# Fitting a minibinder to a PIN domain protein

A histidine sits near the start of a helix in our target, a PIN domain-containing protein from Burkholderiales. Its neighbours include a proline, a tyrosine and a tryptophan, while several aspartates give other parts of the site a negative charge. Facing it is an 88-residue minibinder.

Target sequence: MTPAEAGRAVVLDTNVALDLLLFQDPRTAELQQALAQGRLHWLVLPGMRAEFARVLDYPHLQAWRQSHGRSADAALAAFDAASRTVQAVPSVAVRCSDPDDQPFIDLAVAHRALLLSKDRAVLATRTRLAALGVDVLQQLLTKRHAGAALHGVEDHVKLAHCSYM

Starting binder: MIKLSEFMSKLNLEALKKIIKFYKEKGRLPNDKEFKKLLGKDPKYYKKKIFYRMLDKYLDEYEKLNEVKDEELKEFIKWFKKEYRKNQ

The two are predicted to dock like this:
Amino acid sequence: MTPAEAGRAVVLDTNVALDLLLFQDPRTAELQQALAQGRLHWLVLPGMRAEFARVLDYPHLQAWRQSHGRSADAALAAFDAASRTVQAVPSVAVRCSDPDDQPFIDLAVAHRALLLSKDRAVLATRTRLAALGVDVLQQLLTKRHAGAALHGVEDHVKLAHCSYM
Amino acid sequence: MIKLSEFMSKLNLEALKKIIKFYKEKGRLPNDKEFKKLLGKDPKYYKKKIFYRMLDKYLDEYEKLNEVKDEELKEFIKWFKKEYRKNQ
Repeated sequence: MTPAEAGRAVVLDTNVALDLLLFQDPRTAELQQALAQGRLHWLVLPGMRAEFARVLDYPHLQAWRQSHGRSADAALAAFDAASRTVQAVPSVAVRCSDPDDQPFIDLAVAHRALLLSKDRAVLATRTRLAALGVDVLQQLLTKRHAGAALHGVEDHVKLAHCSYM
Repeated sequence: MIKLSEFMSKLNLEALKKIIKFYKEKGRLPNDKEFKKLLGKDPKYYKKKIFYRMLDKYLDEYEKLNEVKDEELKEFIKWFKKEYRKNQ
């Protein structure tokens, strides 16, 4: 629907951001490429950055970072380089059962974004969010990995390049 | 590779014990309200979905489950790896 805009908005929950930036989980490889190529634009609110920063210093993440030589400053720099901070948005009628995750939903609706989350509370809102123009996905997949049935996950990235999802 | 002793020291051991006890009683993980009740009043430091992501990450790095002597912990680890990853 809007190829002239050179890419679609994406909103990441905090666990997906950790997988992308701290753990560098191989399952985020397509997301990393889509961001680097401008096919997706990662939108954040200041509170989402603040949450990411706080989580990096939770005792068990701090311990993990220390044992793997991963600095919080480097992860935050990568967050800032890969994301775009946008204005606060109105809260929407579709409610997440975890109120801490409501801002991700609100932001995704305001921008008709792709919302990446593995959280059950967010996934439970998937059908209602689809009616508002938001696609909720657990993982971004390449066209080659998804095969000929790329009709759900990469619909919007598929529309840019003949489909994936 | 991560050893069991390193694994245990990197998680909040008291939090893990409470989660295991809940699992033994209910056959499932706590939901958000139950998690807050078990682990105190500041879930931002141990937000449920972050805690489980880190538990999964540490379990992924720990490869010697058969050397675990605590049968309750061993049973929980096997169950958690199966159920959490199935529902990802």

All structures and outcomes here are computed rather than measured, so real binding may differ. Each mutant is built on the current lead, the best design so far, and compared with it.

## Tyrosine in place of Asp56

Q: How would binding shift if the binder took on tyrosine in place of Asp56?

A: It is predicted to weaken sharply. Asp56, in the binder's third helix, has no steady target contact, yet the mutant cannot be placed reliably on the target. The contacts don't explain this loss.

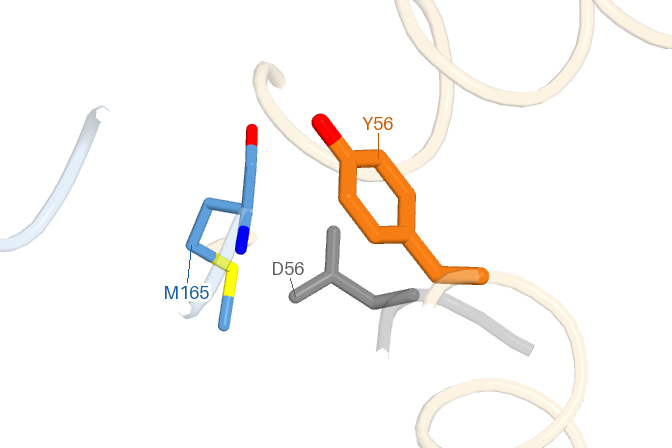
Tyrosine (orange) in place of the binder's Asp56 (gray), with the target's Met165 in blue. Each close-up shows one of several predicted models, with close polar atoms joined by dashes; the description keeps to bonds found in a majority of the models.

## Arginine in place of Lys47, valine in place of Lys49

Q: Do arginine in place of Lys47 and valine in place of Lys49 leave binding better or worse?

A: Far worse, by prediction, with no dependable docking. The binder's loop residue Lys47 forms salt bridges with target Glu51, Asp100 and Asp101, while Lys49, in helix 3, pairs with target Asp101 and Asp119. Valine removes a charge and arginine reshapes one, so either could be responsible.

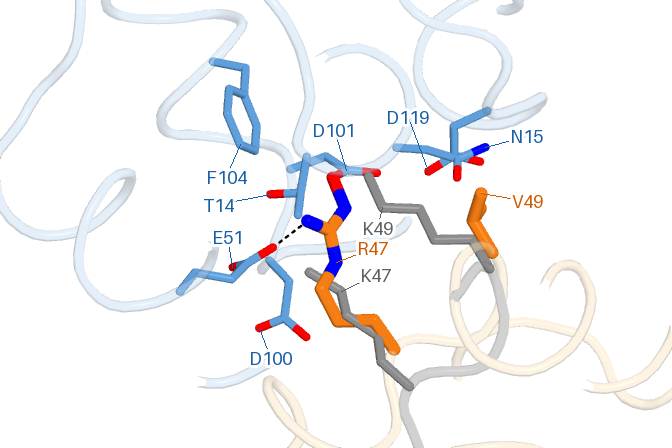
Arginine and valine in place of Lys47 and Lys49, with target residues including Glu51, Asp100, Asp101 and Asp119.

## Isoleucine in place of Glu61

Q: How does isoleucine in place of Glu61 rate?

A: Very harmful to predicted binding. The binder's Glu61, in helix 3, hydrogen-bonds to target Trp64 and His68. Isoleucine's side chain cannot make those bonds, which may be why the mutant's placement becomes uncertain.

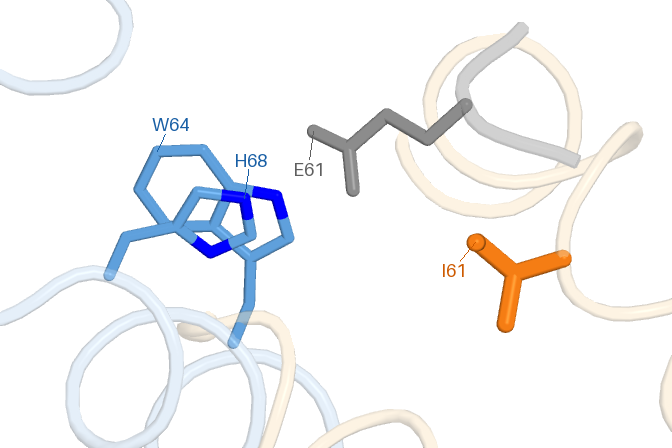
Isoleucine in place of Glu61, overlaid on the earlier pose, with target Trp64 and His68.

## Glutamate in place of Lys49

Q: Which binds more tightly, the mutant with glutamate in place of Lys49 or the current lead?

A: The current lead is expected to. Salt bridges to target Asp101 and Asp119 give way to a negative charge beside Asp119, a likely source of repulsion. The binder's Lys47 also stops resting against target Asp100.

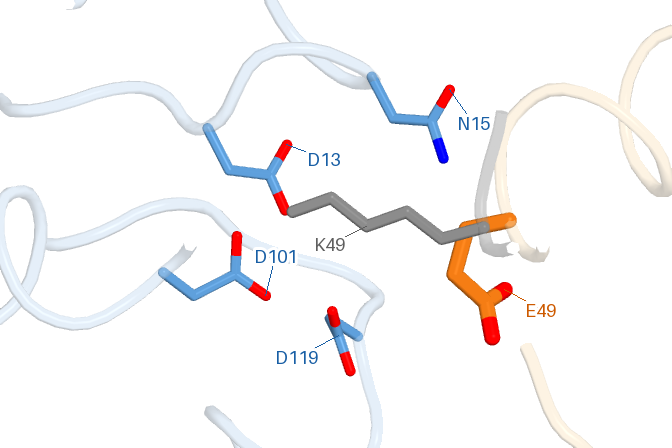
Glutamate in place of Lys49, with target Asp13, Asn15, Asp101 and Asp119.

## Tyrosine in place of Met54

Q: What happens to binding with tyrosine in place of Met54?

A: Modelled binding falls steeply. The binder's Met54 reaches from helix 3 to nestle among target Phe23, His60, Leu61 and Trp64. The mutant finds no convincing fit, perhaps because a rigid ring cannot follow the contours that flexible methionine does.

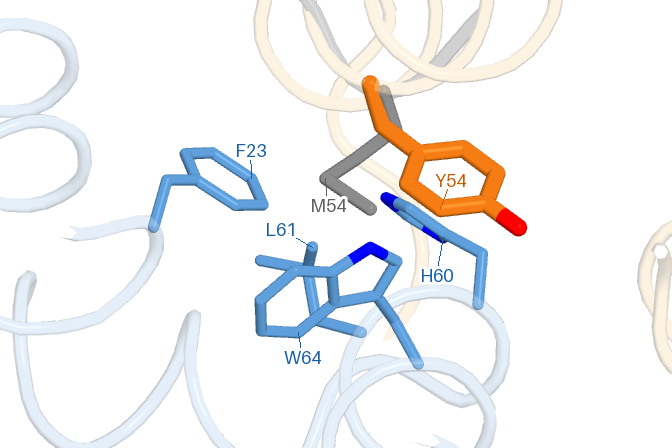
Tyrosine in place of Met54, with target Phe23, His60, Leu61 and Trp64.

## Tyrosine in place of Glu61, tryptophan in place of Gln88

Q: Is binding better or worse with tyrosine in place of Glu61 and tryptophan in place of Gln88?

A: Worse, as computed. Position 61 loses its hydrogen bonds to target Trp64 and His68, while the tryptophan at the binder's tail only grazes the target, as glutamine does. The binder shifts and gains a salt bridge from its Lys57 to target Asp25, apparently too little compensation.

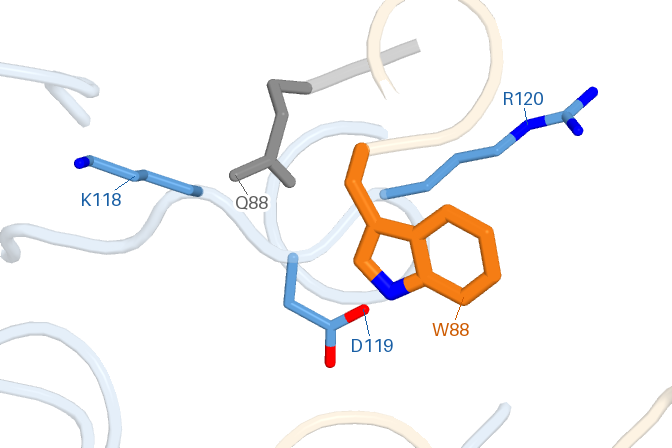
Tryptophan in place of Gln88, with the old binder overlaid on the new pose and target Lys118, Asp119 and Arg120.

## Asparagine in place of Phe51

Q: How should we rate asparagine in place of Phe51?

A: Strongly harmful, the prediction says, leaving no clear binding arrangement. The binder's Phe51, in helix 3, only brushes target His60, so direct contact explains little. Its ring may help support the binder's own fold.

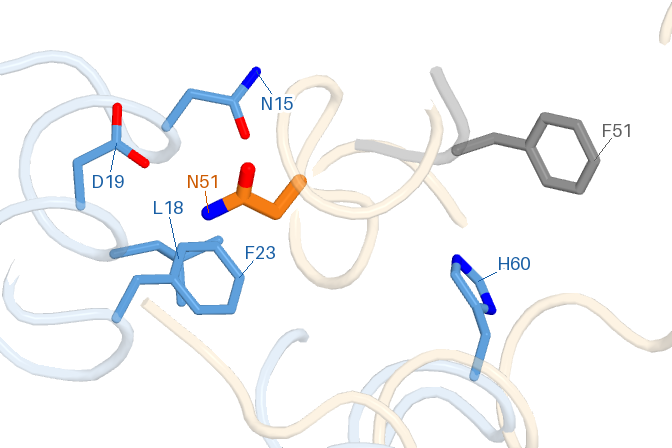
Asparagine in place of Phe51, overlaid on the earlier pose, with target residues including Leu18, Phe23 and His60.

## Methionine in place of Lys47, aspartate in place of Glu61

Q: Which holds tighter, the current lead or the mutant with methionine in place of Lys47 and aspartate in place of Glu61?

A: The current lead, by a wide predicted margin. Methionine cannot form lysine's salt bridges, and the shorter aspartate may struggle to reach target Trp64 and His68. The mutant has no reliable placement, and the two effects cannot be separated.

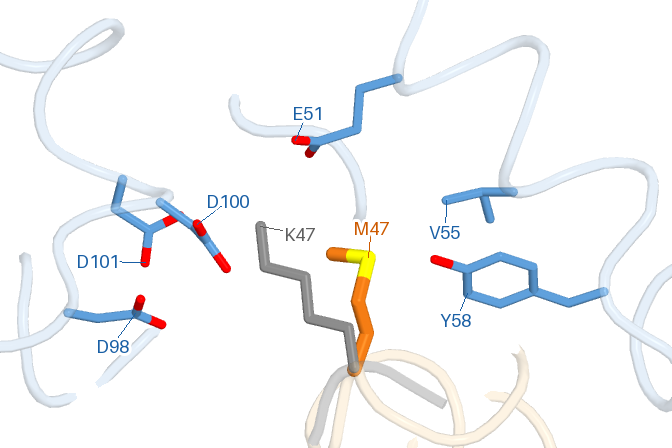
Methionine in place of Lys47, with target residues including Glu51, Asp100 and Asp101.

## Valine in place of Lys41

Q: How would binding respond to valine in place of Lys41?

A: It is predicted to strengthen greatly, making this mutant the current lead. Lys41, in a binder loop, has no steady target partner, and valine only skims target His60. The benefit may come from a shift of the whole binder: in helix 1, its Leu11 now meets target Pro59 and its Asn12 hydrogen-bonds to the backbone of target His60. Some contacts go, including that between binder Met54 and target Phe23.

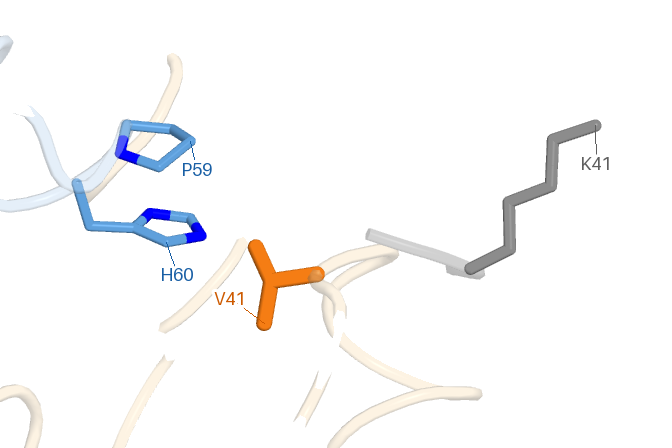
Valine in place of Lys41, with the old binder overlaid on the new pose and target Pro59 and His60.

## Phenylalanine in place of Tyr46, histidine in place of Lys57

Q: With phenylalanine in place of Tyr46 and histidine in place of Lys57, does the binder hold the target more firmly or less firmly than the current lead does?

A: Neither; predicted binding is about equal, so the current lead stays. In the binder's loop, phenylalanine still lies against target Tyr58 and His60, but gives up Pro59 and a hydrogen bond to the His60 backbone. In helix 3, histidine keeps lysine's contacts with target Phe23 and Trp64, and binder Met54 regains Phe23. Gains and losses may cancel.

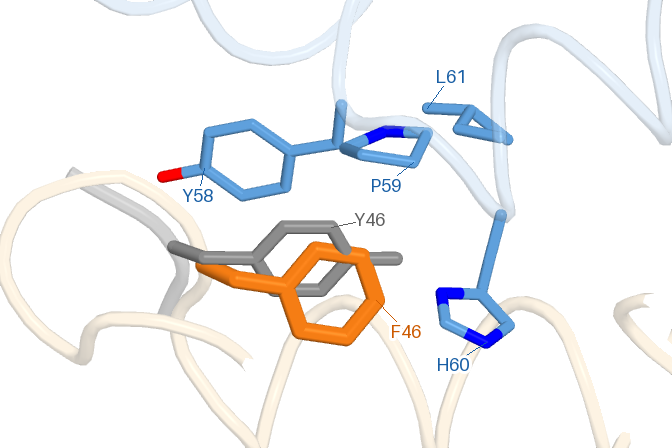
Phenylalanine in place of Tyr46, with target Tyr58, Pro59, His60 and Leu61.

## Aspartate in place of Lys47

Q: What is the verdict on aspartate in place of Lys47?

A: It is expected to be very harmful. In the current lead, Lys47 forms salt bridges with target Glu51 and Asp100. Aspartate would probably repel both, and the mutant settles into no trustworthy position.

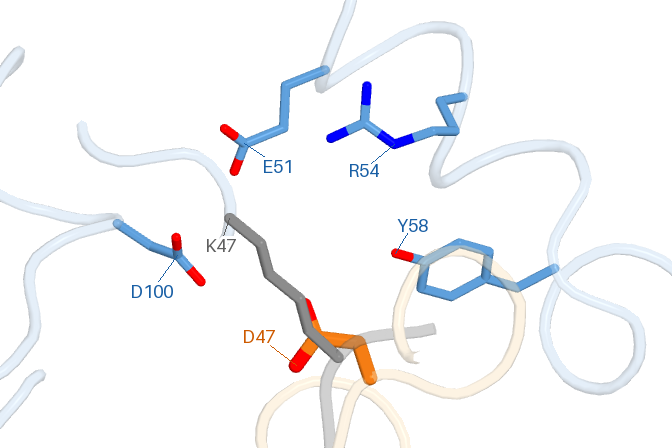
Aspartate in place of Lys47, with target Glu51, Arg54, Tyr58 and Asp100.

## Tyrosine in place of Val41, histidine in place of Lys57

Q: Which binds more tightly, the current lead or the mutant with tyrosine in place of Val41 and histidine in place of Lys57?

A: The mutant, by a large computed margin, and both changes carry forward. Tyrosine lies against target Pro59 and His60, where valine hardly reaches, and histidine again meets target Phe23 and Trp64. Binder Met54 recovers its Phe23 contact, and binder Glu61 gains a hydrogen bond to Trp64. The added ring at 41 is a plausible cause, though neither change is tested alone.

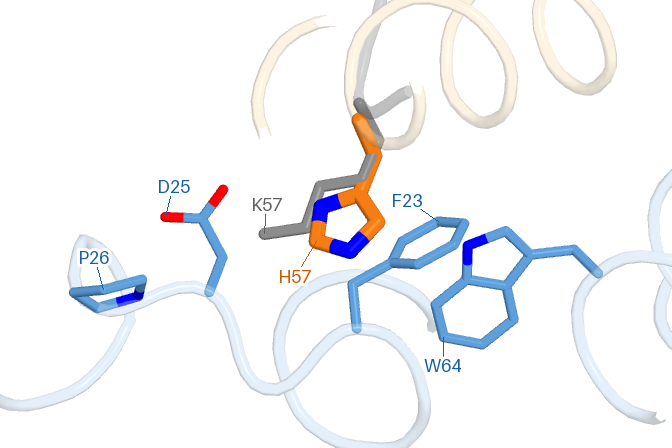
Histidine in place of Lys57, with target Phe23, Asp25, Pro26 and Trp64.

## Leucine in place of Tyr46

Q: How would binding shift with leucine in place of Tyr46?

A: It is expected to weaken greatly. The binder's Tyr46 spreads across target Tyr58, Pro59 and His60, hydrogen-bonding to that histidine's backbone and side chain. Leucine holds none of these contacts, suggesting that hydrophobicity alone is not enough. Binder Glu61 also loses its bond to target Trp64.

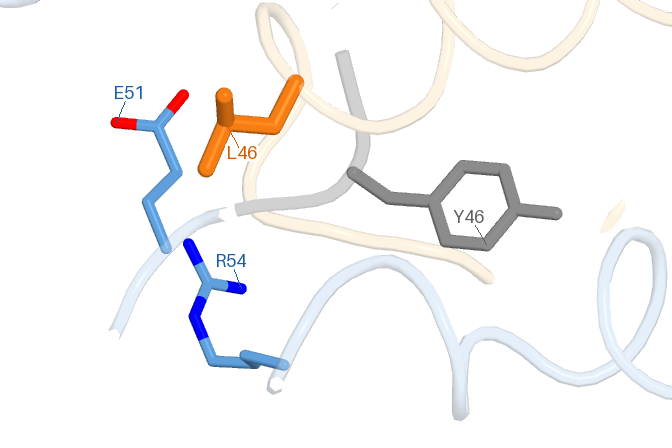
Leucine in place of Tyr46, with the old binder overlaid on the new pose and target Glu51 and Arg54.

## Tyrosine in place of Asn12, aspartate in place of Gln88

Q: Is binding better or worse with tyrosine in place of Asn12 and aspartate in place of Gln88?

A: Much worse, as modelled. Tyrosine touches target His60 but lacks asparagine's hydrogen bond to its backbone, and the aspartate scarcely reaches the target. Binder Tyr41 gains a bond to His60 while binder Tyr46 loses its packing there. Crowding is possible, but neither change is isolated.

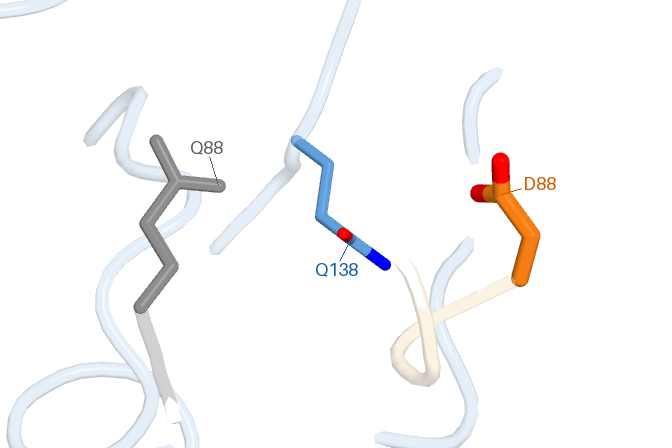
Aspartate in place of Gln88, with the old binder overlaid on the new pose and target Gln138.

## Aspartate in place of Ala15, tryptophan in place of Gln88

Q: How do aspartate in place of Ala15 and tryptophan in place of Gln88 rate?

A: Together, very harmful to predicted binding. Both add contacts: the aspartate, in helix 1, hydrogen-bonds to target His60, and the tryptophan leans on target Lys118. However, binder Leu11 leaves target Pro59 and His60, and binder Asn12 loses its bond to the His60 backbone. The new contacts may displace more useful ones.

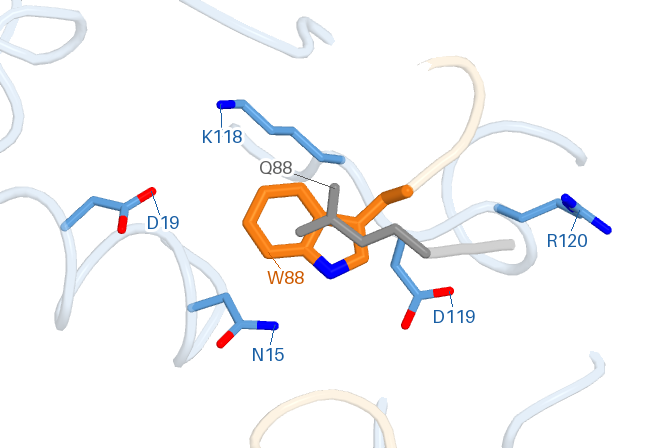
Tryptophan in place of Gln88, with target residues including Lys118, Asp119 and Arg120.

## Valine in place of Leu11, glutamate in place of Tyr46

Q: Which holds tighter, the mutant with valine in place of Leu11 and glutamate in place of Tyr46, or the current lead?

A: The current lead is predicted to. The shorter valine keeps target His60 but loses Pro59 and Ala63. Glutamate retains much of tyrosine's contact, though not its bond to the His60 backbone, and binder Tyr41 slips off Pro59. Either change could contribute.

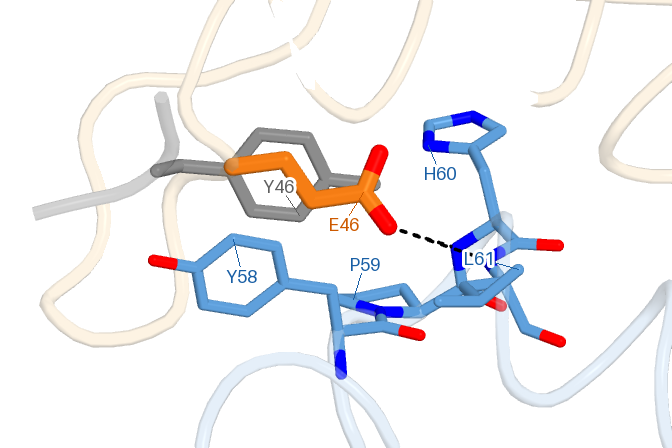
Glutamate in place of Tyr46, with target Tyr58, Pro59, His60 and Leu61.

## What this target wants

The best design carries tyrosine in place of the original Lys41, reached by way of valine, and histidine in place of Lys57. It is predicted to bind far better than the start.

Final binder: MIKLSEFMSKLNLEALKKIIKFYKEKGRLPNDKEFKKLLGYDPKYYKKKIFYRMLDHYLDEYEKLNEVKDEELKEFIKWFKKEYRKNQ

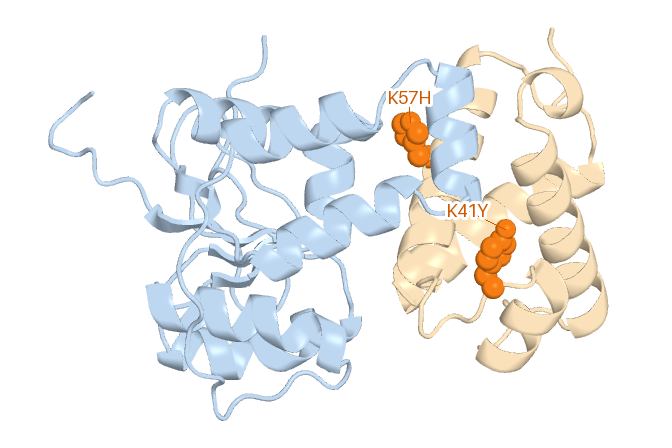
The final complex, with the target pale blue, the binder pale orange and its changed side chains, Tyr41 and His57, as orange spheres.

The predictions favor surrounding the target's Pro59 and His60. On the binder, that means a leucine's reach at 11, a hydrogen-bonding asparagine at 12, and aromatic rings at 41 and 46. Along helix 3, they favor hydrophobic Ile50 and flexible Met54, with His57 against target Phe23 and Trp64, and Glu61 bonding to target Trp64 and His68.

The target's acidic residues appear to want positive partners: lysines at binder positions 47 and 49, alongside the untested Arg53, which pairs with target Asp19 and Asp25.

The predictions argue against acids at binder positions 47 and 49, tyrosine at 54, and new contacts that disturb the existing ones around target His60. They also urge care with the binder's Phe51 and Asp56, since even residues with little target contact can be costly to replace.